Q: The target is a bacterial DUF4325 domain-containing protein, or possibly one domain of it: MDIQLNKLIGDRCITAEQGQKLLAEIEPRLLAGENVTIDLTGIKTLLSLFLNNAIGPLFKHFDREQLDRLLSYANPSDSQRLTLDLILKNAEAYHRNPATKKAVDDTLARILEEMNI

The starting design is a 92-residue minibinder: SSSSEEEEEEGEEISEDQEEKLKRLKDAIERRFKQLEKIKDPDEKLEQGMILADLIEYYFALGGEDKGLKKMLKRLVKIIKEVLKELKKENQ

Where do they meet?

A: The binder's helix 3 lies across target Arg12, Leu47, Ser48 and the stretch from Ser79 to Asn90. Its helix 4 rests on the target helix carrying Val104, Ile111, Leu112 and Met115. All structures and outcomes here are computed, not measured. Each variant makes swaps in the binder and is compared with the reference, the best design so far.

Q: Glu57 rests on target Asn90, near the like charge of Asp105. What does Glu57→Lys do?

A: Computed binding stays about level. Lys57 lies against target Leu108, and binder Gln48 loses its hydrogen bond to target Ser79. Reversing the charge brings no evident benefit.

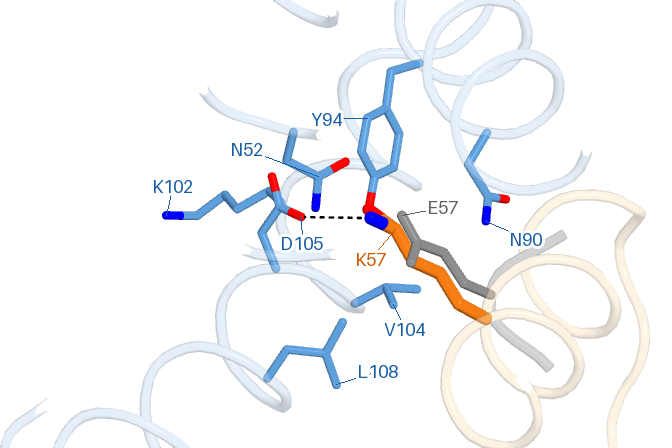
Glu57→Lys near target Asn90, Asp105 and Leu108, with the old side chain gray, the new one orange and target residues blue. Dashes in these pictures mark polar contacts in a single prediction; the text follows the consensus of the predictions, so the two can differ.

Q: Asp54 hydrogen-bonds to target Ser48, touches Leu86 and has a backbone hydrogen bond with Asn90. What about Asp54→Asn?

A: Computed binding goes down, and no reliable pose emerges. Ser48 may need the charged carboxylate, a stronger acceptor than an amide.

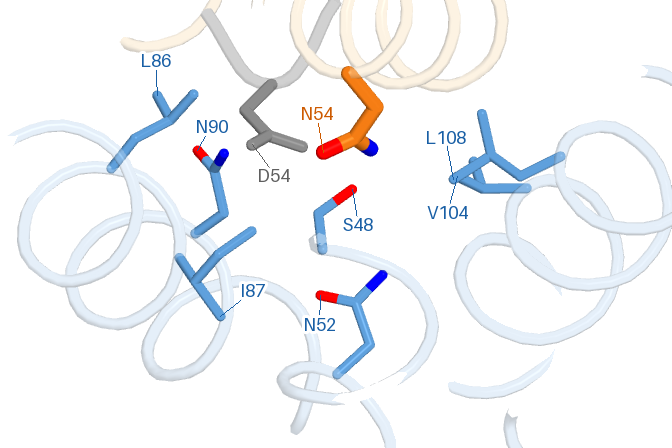
Asp54→Asn with target Ser48, Leu86 and Asn90.

Q: Leu87 only grazes target Arg12. How does Leu87→Ile fare?

A: The prediction hardly moves. Ile87 grazes Arg12 too, as might be expected of so similar a residue, though binder Gln48 loses its bond to target Ser79.

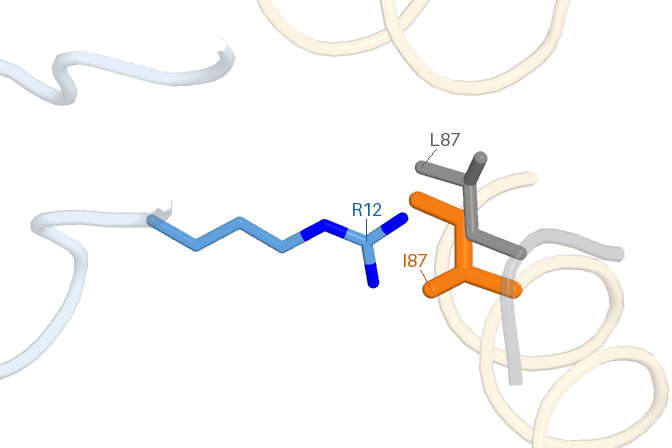
Leu87→Ile beside target Arg12.

Q: Met50 sits against target Leu47, Leu108 and Leu112, and Leu84 against Leu112 and Met115. What about Met50→Leu + Leu84→Lys?

A: The pair is disfavored by the calculation, and its placement is uncertain. A charge in this hydrophobic patch is plausibly costly, but the swaps cannot be separated.

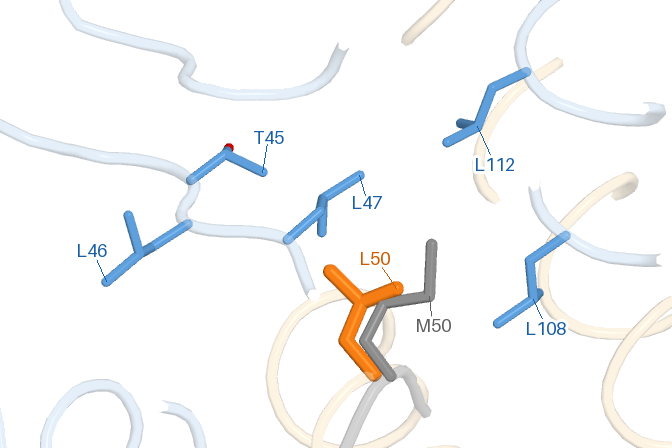
Met50→Leu, overlaid on the reference pose, with target Leu47, Leu108 and Leu112.

Q: Glu47 leans on target Ser79. What does Glu47→Gln do?

A: It brings a large predicted gain and becomes the reference. Gln47 nestles against target Leu46, hydrogen-bonding to its backbone and to Thr83. Unlike a carboxylate, an amide can donate hydrogen bonds and is cheaper to bury, which probably suits this spot.

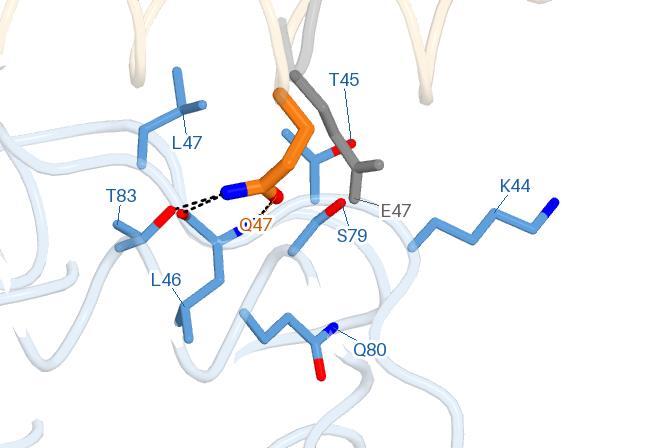
Glu47→Gln among target Leu46, Ser79 and Thr83.

Q: And Leu84→Asn, where the leucine meets target Leu112 and Met115?

A: Computed binding goes down sharply, with no dependable pose. Together with the lysine variant, this suggests that the patch needs a hydrophobic partner at 84.

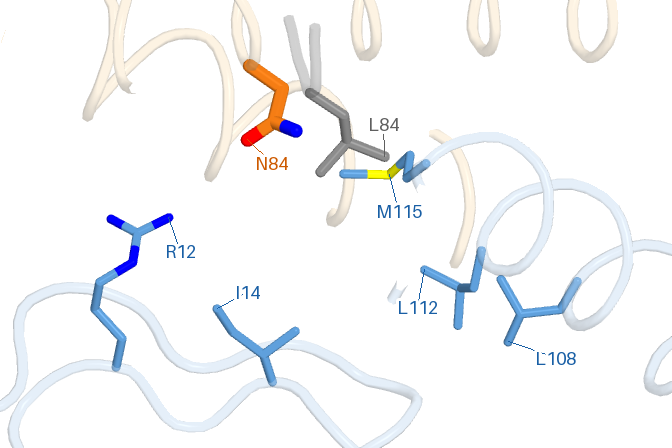
Leu84→Asn near target Leu112 and Met115.

Q: Glu57 now touches target Val104. What about Glu57→Gln?

A: Here it is expected to hurt. Gln57 only skims target Asn90 and Val104, and binder Lys88 loses its hydrogen bond to the target's Met115 backbone. The looser fit may be responsible.

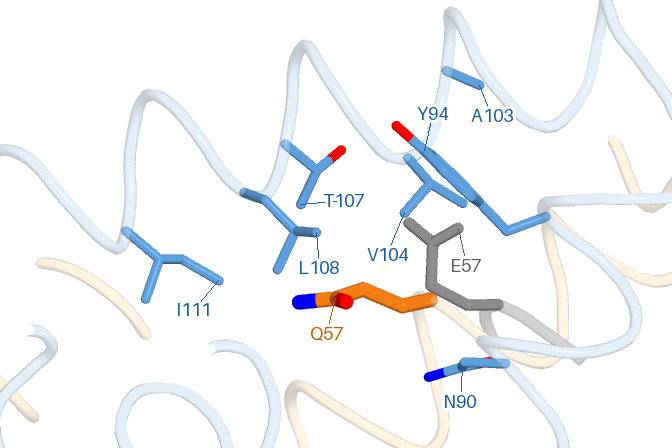
Glu57→Gln with target Asn90 and Val104.

Q: Glu37, in helix 2, has no lasting target contact. What does Glu37→Lys do?

A: Computed binding goes up, making this the reference. Lys37 also stays clear of the target, and more contacts are lost than gained elsewhere, so they do not explain the result.

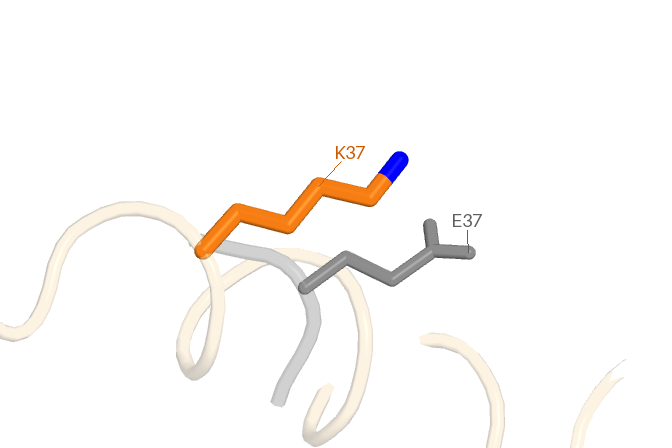
Glu37→Lys, with no target residue close enough to draw.

Q: Ile80 and Lys81 both touch target Ile111, and Lys81 forms a salt bridge with Glu114. What about Ile80→Met + Lys81→Tyr?

A: That is a predicted loss. Met80 shifts to target Leu108, while Tyr81 keeps Ile111 but gives up the salt bridge. Either change could be the cause.

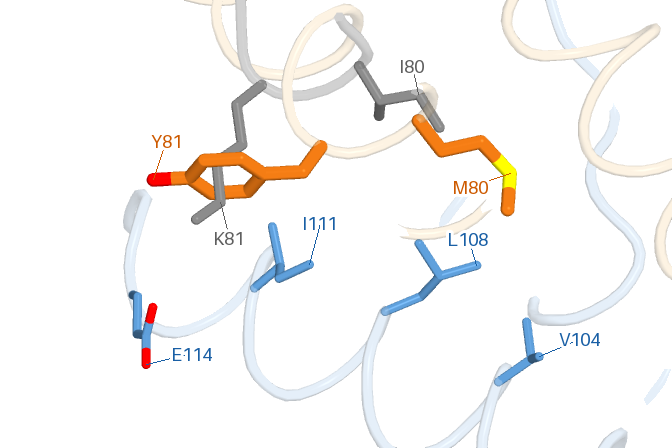
Ile80→Met + Lys81→Tyr near target Leu108, Ile111 and Glu114.

Q: Leu52 makes no regular target contact, and Ala61 brushes target Ala103. How does Leu52→Val + Ala61→Asn fare?

A: It is predicted to boost binding greatly, and both swaps join the reference. Val52 remains off the interface, while Asn61 reaches target Thr100 and hydrogen-bonds to the Lys101 backbone. A longer polar side chain plausibly suits that loop, though neither swap is isolated. Binder Lys81 loses its salt bridge, so that link seems dispensable.

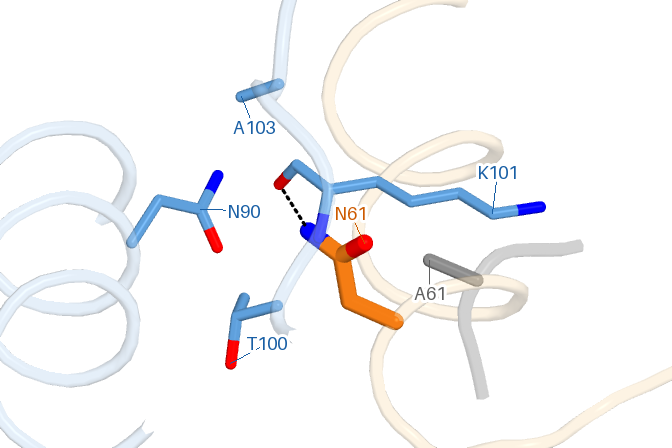
Leu52→Val + Ala61→Asn, showing position 61 by target Thr100, Lys101 and Ala103.

Q: Glu44 skims target Ser79, Ile51 lies on Ser79 and Leu82, and Leu55 on Leu86. What about Glu44→Gln + Ile51→Val + Leu55→Phe?

A: The calculation strongly disfavors it. Gln44 and Val51 both lose target Ser79, Phe55 spans Leu82 and Leu86, and binder Asn61 loses its backbone partner. Changing side-chain sizes may unsettle the helix, but no single swap can be blamed.

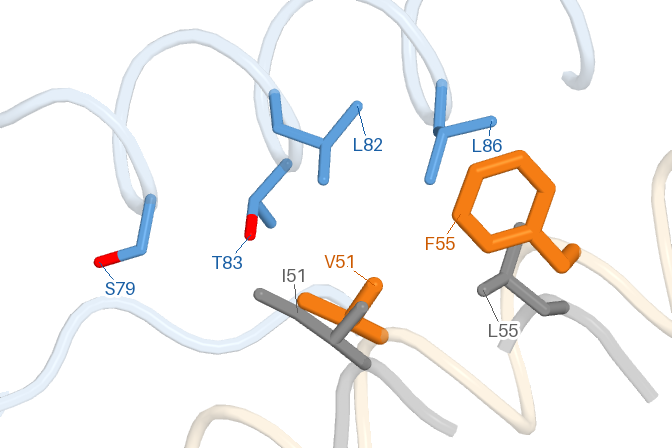
Ile51→Val + Leu55→Phe against target Ser79, Leu82 and Leu86.

Q: Ser3, in helix 1, lies away from the target. What does Ser3→Leu do?

A: Predicted binding is essentially unchanged, probably because Leu3 finds no target contact either.

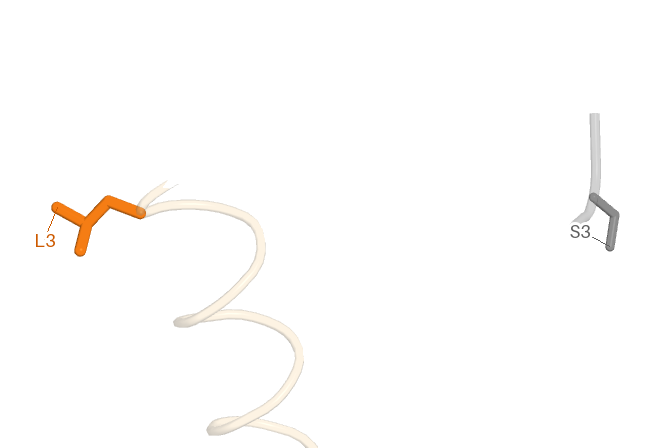
Ser3→Leu, with the old binder overlaid on the new pose and no target residue in range.

Q: And Phe60→Trp, where the phenylalanine has no consistent target contact?

A: The calculation is about neutral. Trp60 just reaches target Ala103. Binder Ala53 gains target Val104 while binder Met50 loses target Leu112, and such shifts may cancel.

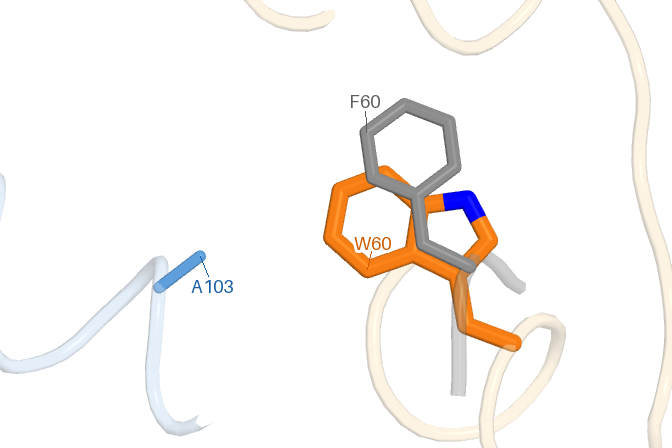
Phe60→Trp beside target Ala103.

Q: Asp43 forms a salt bridge with target Arg12 and touches Lys44 and Thr45, while Lys88 rests on Ile117. What about Asp43→Glu + Lys88→Asp?

A: The predicted loss is large, and the pose is unresolved. A longer acid may fit poorly by Arg12, or an acid at 88 may be repelled by the target's C-terminus. Both could contribute.

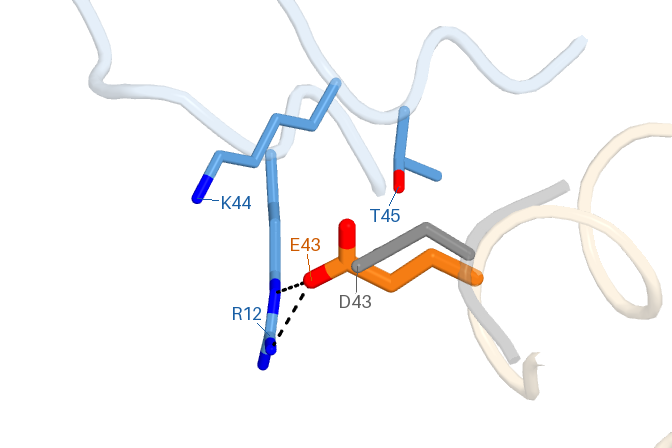
Asp43→Glu with target Arg12, Lys44 and Thr45.

Q: Glu57 now lies against target Ala103 and the like-charged Asp105, while Ser3 and Lys74 have no stable target contact. What about Ser3→Leu + Glu57→Gln + Lys74→Glu?

A: Computed binding holds roughly steady. Leu3 and Glu74 stay off the target. Gln57 hydrogen-bonds to the target's Lys101 backbone as binder Asn61 lets go of it, perhaps an even trade.

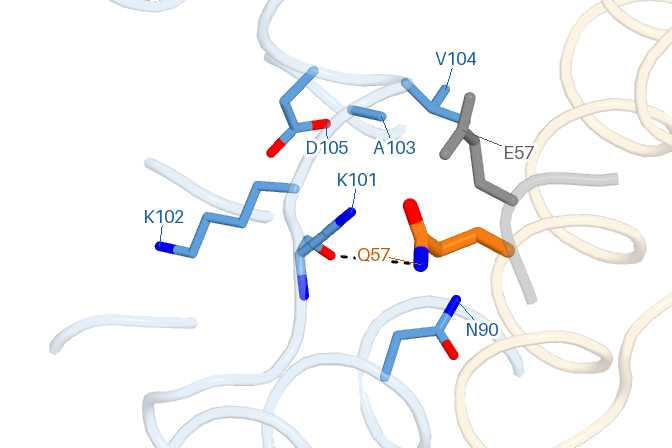
Glu57→Gln near target Lys101, Ala103 and Asp105.

Q: Leu73 touches target Asp105. What does Leu73→Phe do?

A: It is predicted to diminish binding. Phe73 keeps Asp105 and adds target Leu108, so the contacts offer no clear explanation, though the ring may crowd the site.

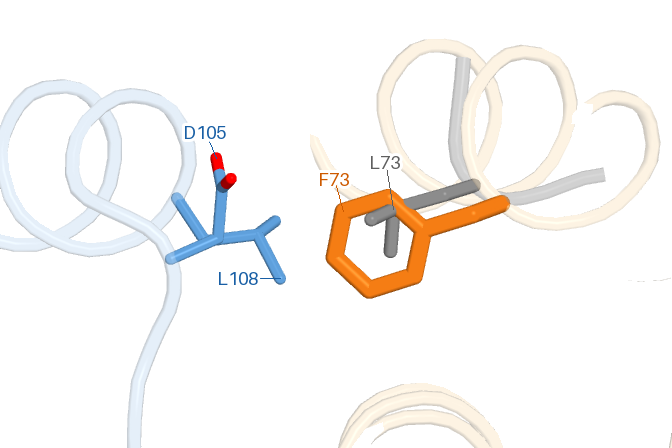
Leu73→Phe with target Asp105 and Leu108.

Q: Ile80 now meets target Leu108, and Lys85 grazes Met115. What about Ile80→Met + Lys85→Ile?

A: Computed binding goes down. Met80 keeps Leu108 and Ile85 settles on Met115, but binder Met50 loses target Leu112. Both variants containing Met80 are disfavored, which casts suspicion on it without isolating it.

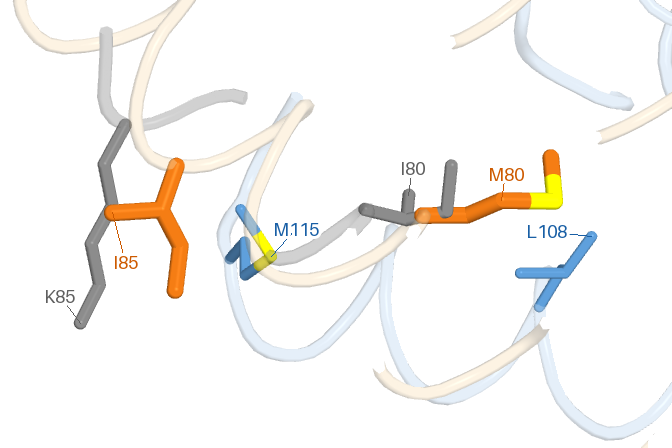
Ile80→Met + Lys85→Ile by target Leu108 and Met115.

Q: Glu57 still touches target Ala103 and Asp105, Phe60 has no steady partner, and Leu87 meets target Ile117. How does Glu57→Gln + Phe60→Trp + Leu87→Ile fare?

A: The combination is expected to help and becomes the reference. Gln57 hydrogen-bonds to the target backbone at Lys101, Ala103 and Val104, Trp60 rests on Ala103, and Ile87 on Arg12. Binder Asn61 moves to target Asn90 and Ala93. None of these swaps is favored singly on earlier references, so they may depend on each other or on their surroundings.

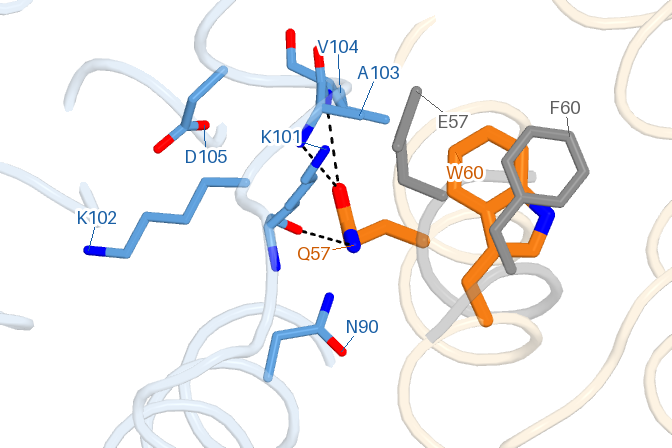
Glu57→Gln + Phe60→Trp near target Lys101, Ala103 and Val104.

Q: Which design is best overall?

A: That one, with a confidently modelled interface and a large predicted gain over the start. It carries Glu37→Lys + Glu47→Gln + Leu52→Val + Glu57→Gln + Phe60→Trp + Ala61→Asn + Leu87→Ile.

Its sequence is: SSSSEEEEEEGEEISEDQEEKLKRLKDAIERRFKQLKKIKDPDEKLQQGMIVADLIQYYWNLGGEDKGLKKMLKRLVKIIKEVLKEIKKENQ

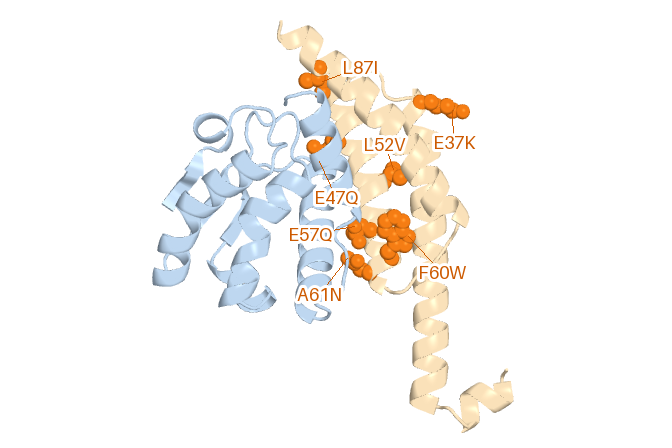
The final complex, with the target pale blue, the binder pale orange and changed side chains as orange spheres.

Q: What does this target want from a binder?

A: The predictions favor a hydrophobic center flanked by well-placed polar groups. Binder Leu84 covers target Leu112 and Met115, binder Met50 covers target Leu47 and Leu108, and binder Ile51, Leu55 and Tyr58 line the target helix from Ser79 to Asn90.

Among polar positions, they favor an amide at 47 for target Leu46 and Thr83, and aspartate at 54 for target Ser48. Binder Asp43 keeps its salt bridge with target Arg12. Gln57, Trp60 and Asn61 suit the region around target Asn90 and Ala103, but are favored only in combinations. Lys37 is favored for unclear reasons.

The predictions argue against a polar residue at 84, asparagine at 54 and phenylalanine at 73. Less certainly, they also discourage methionine at 80, resizing 51 and 55 together, and combining Glu43 with Asp88.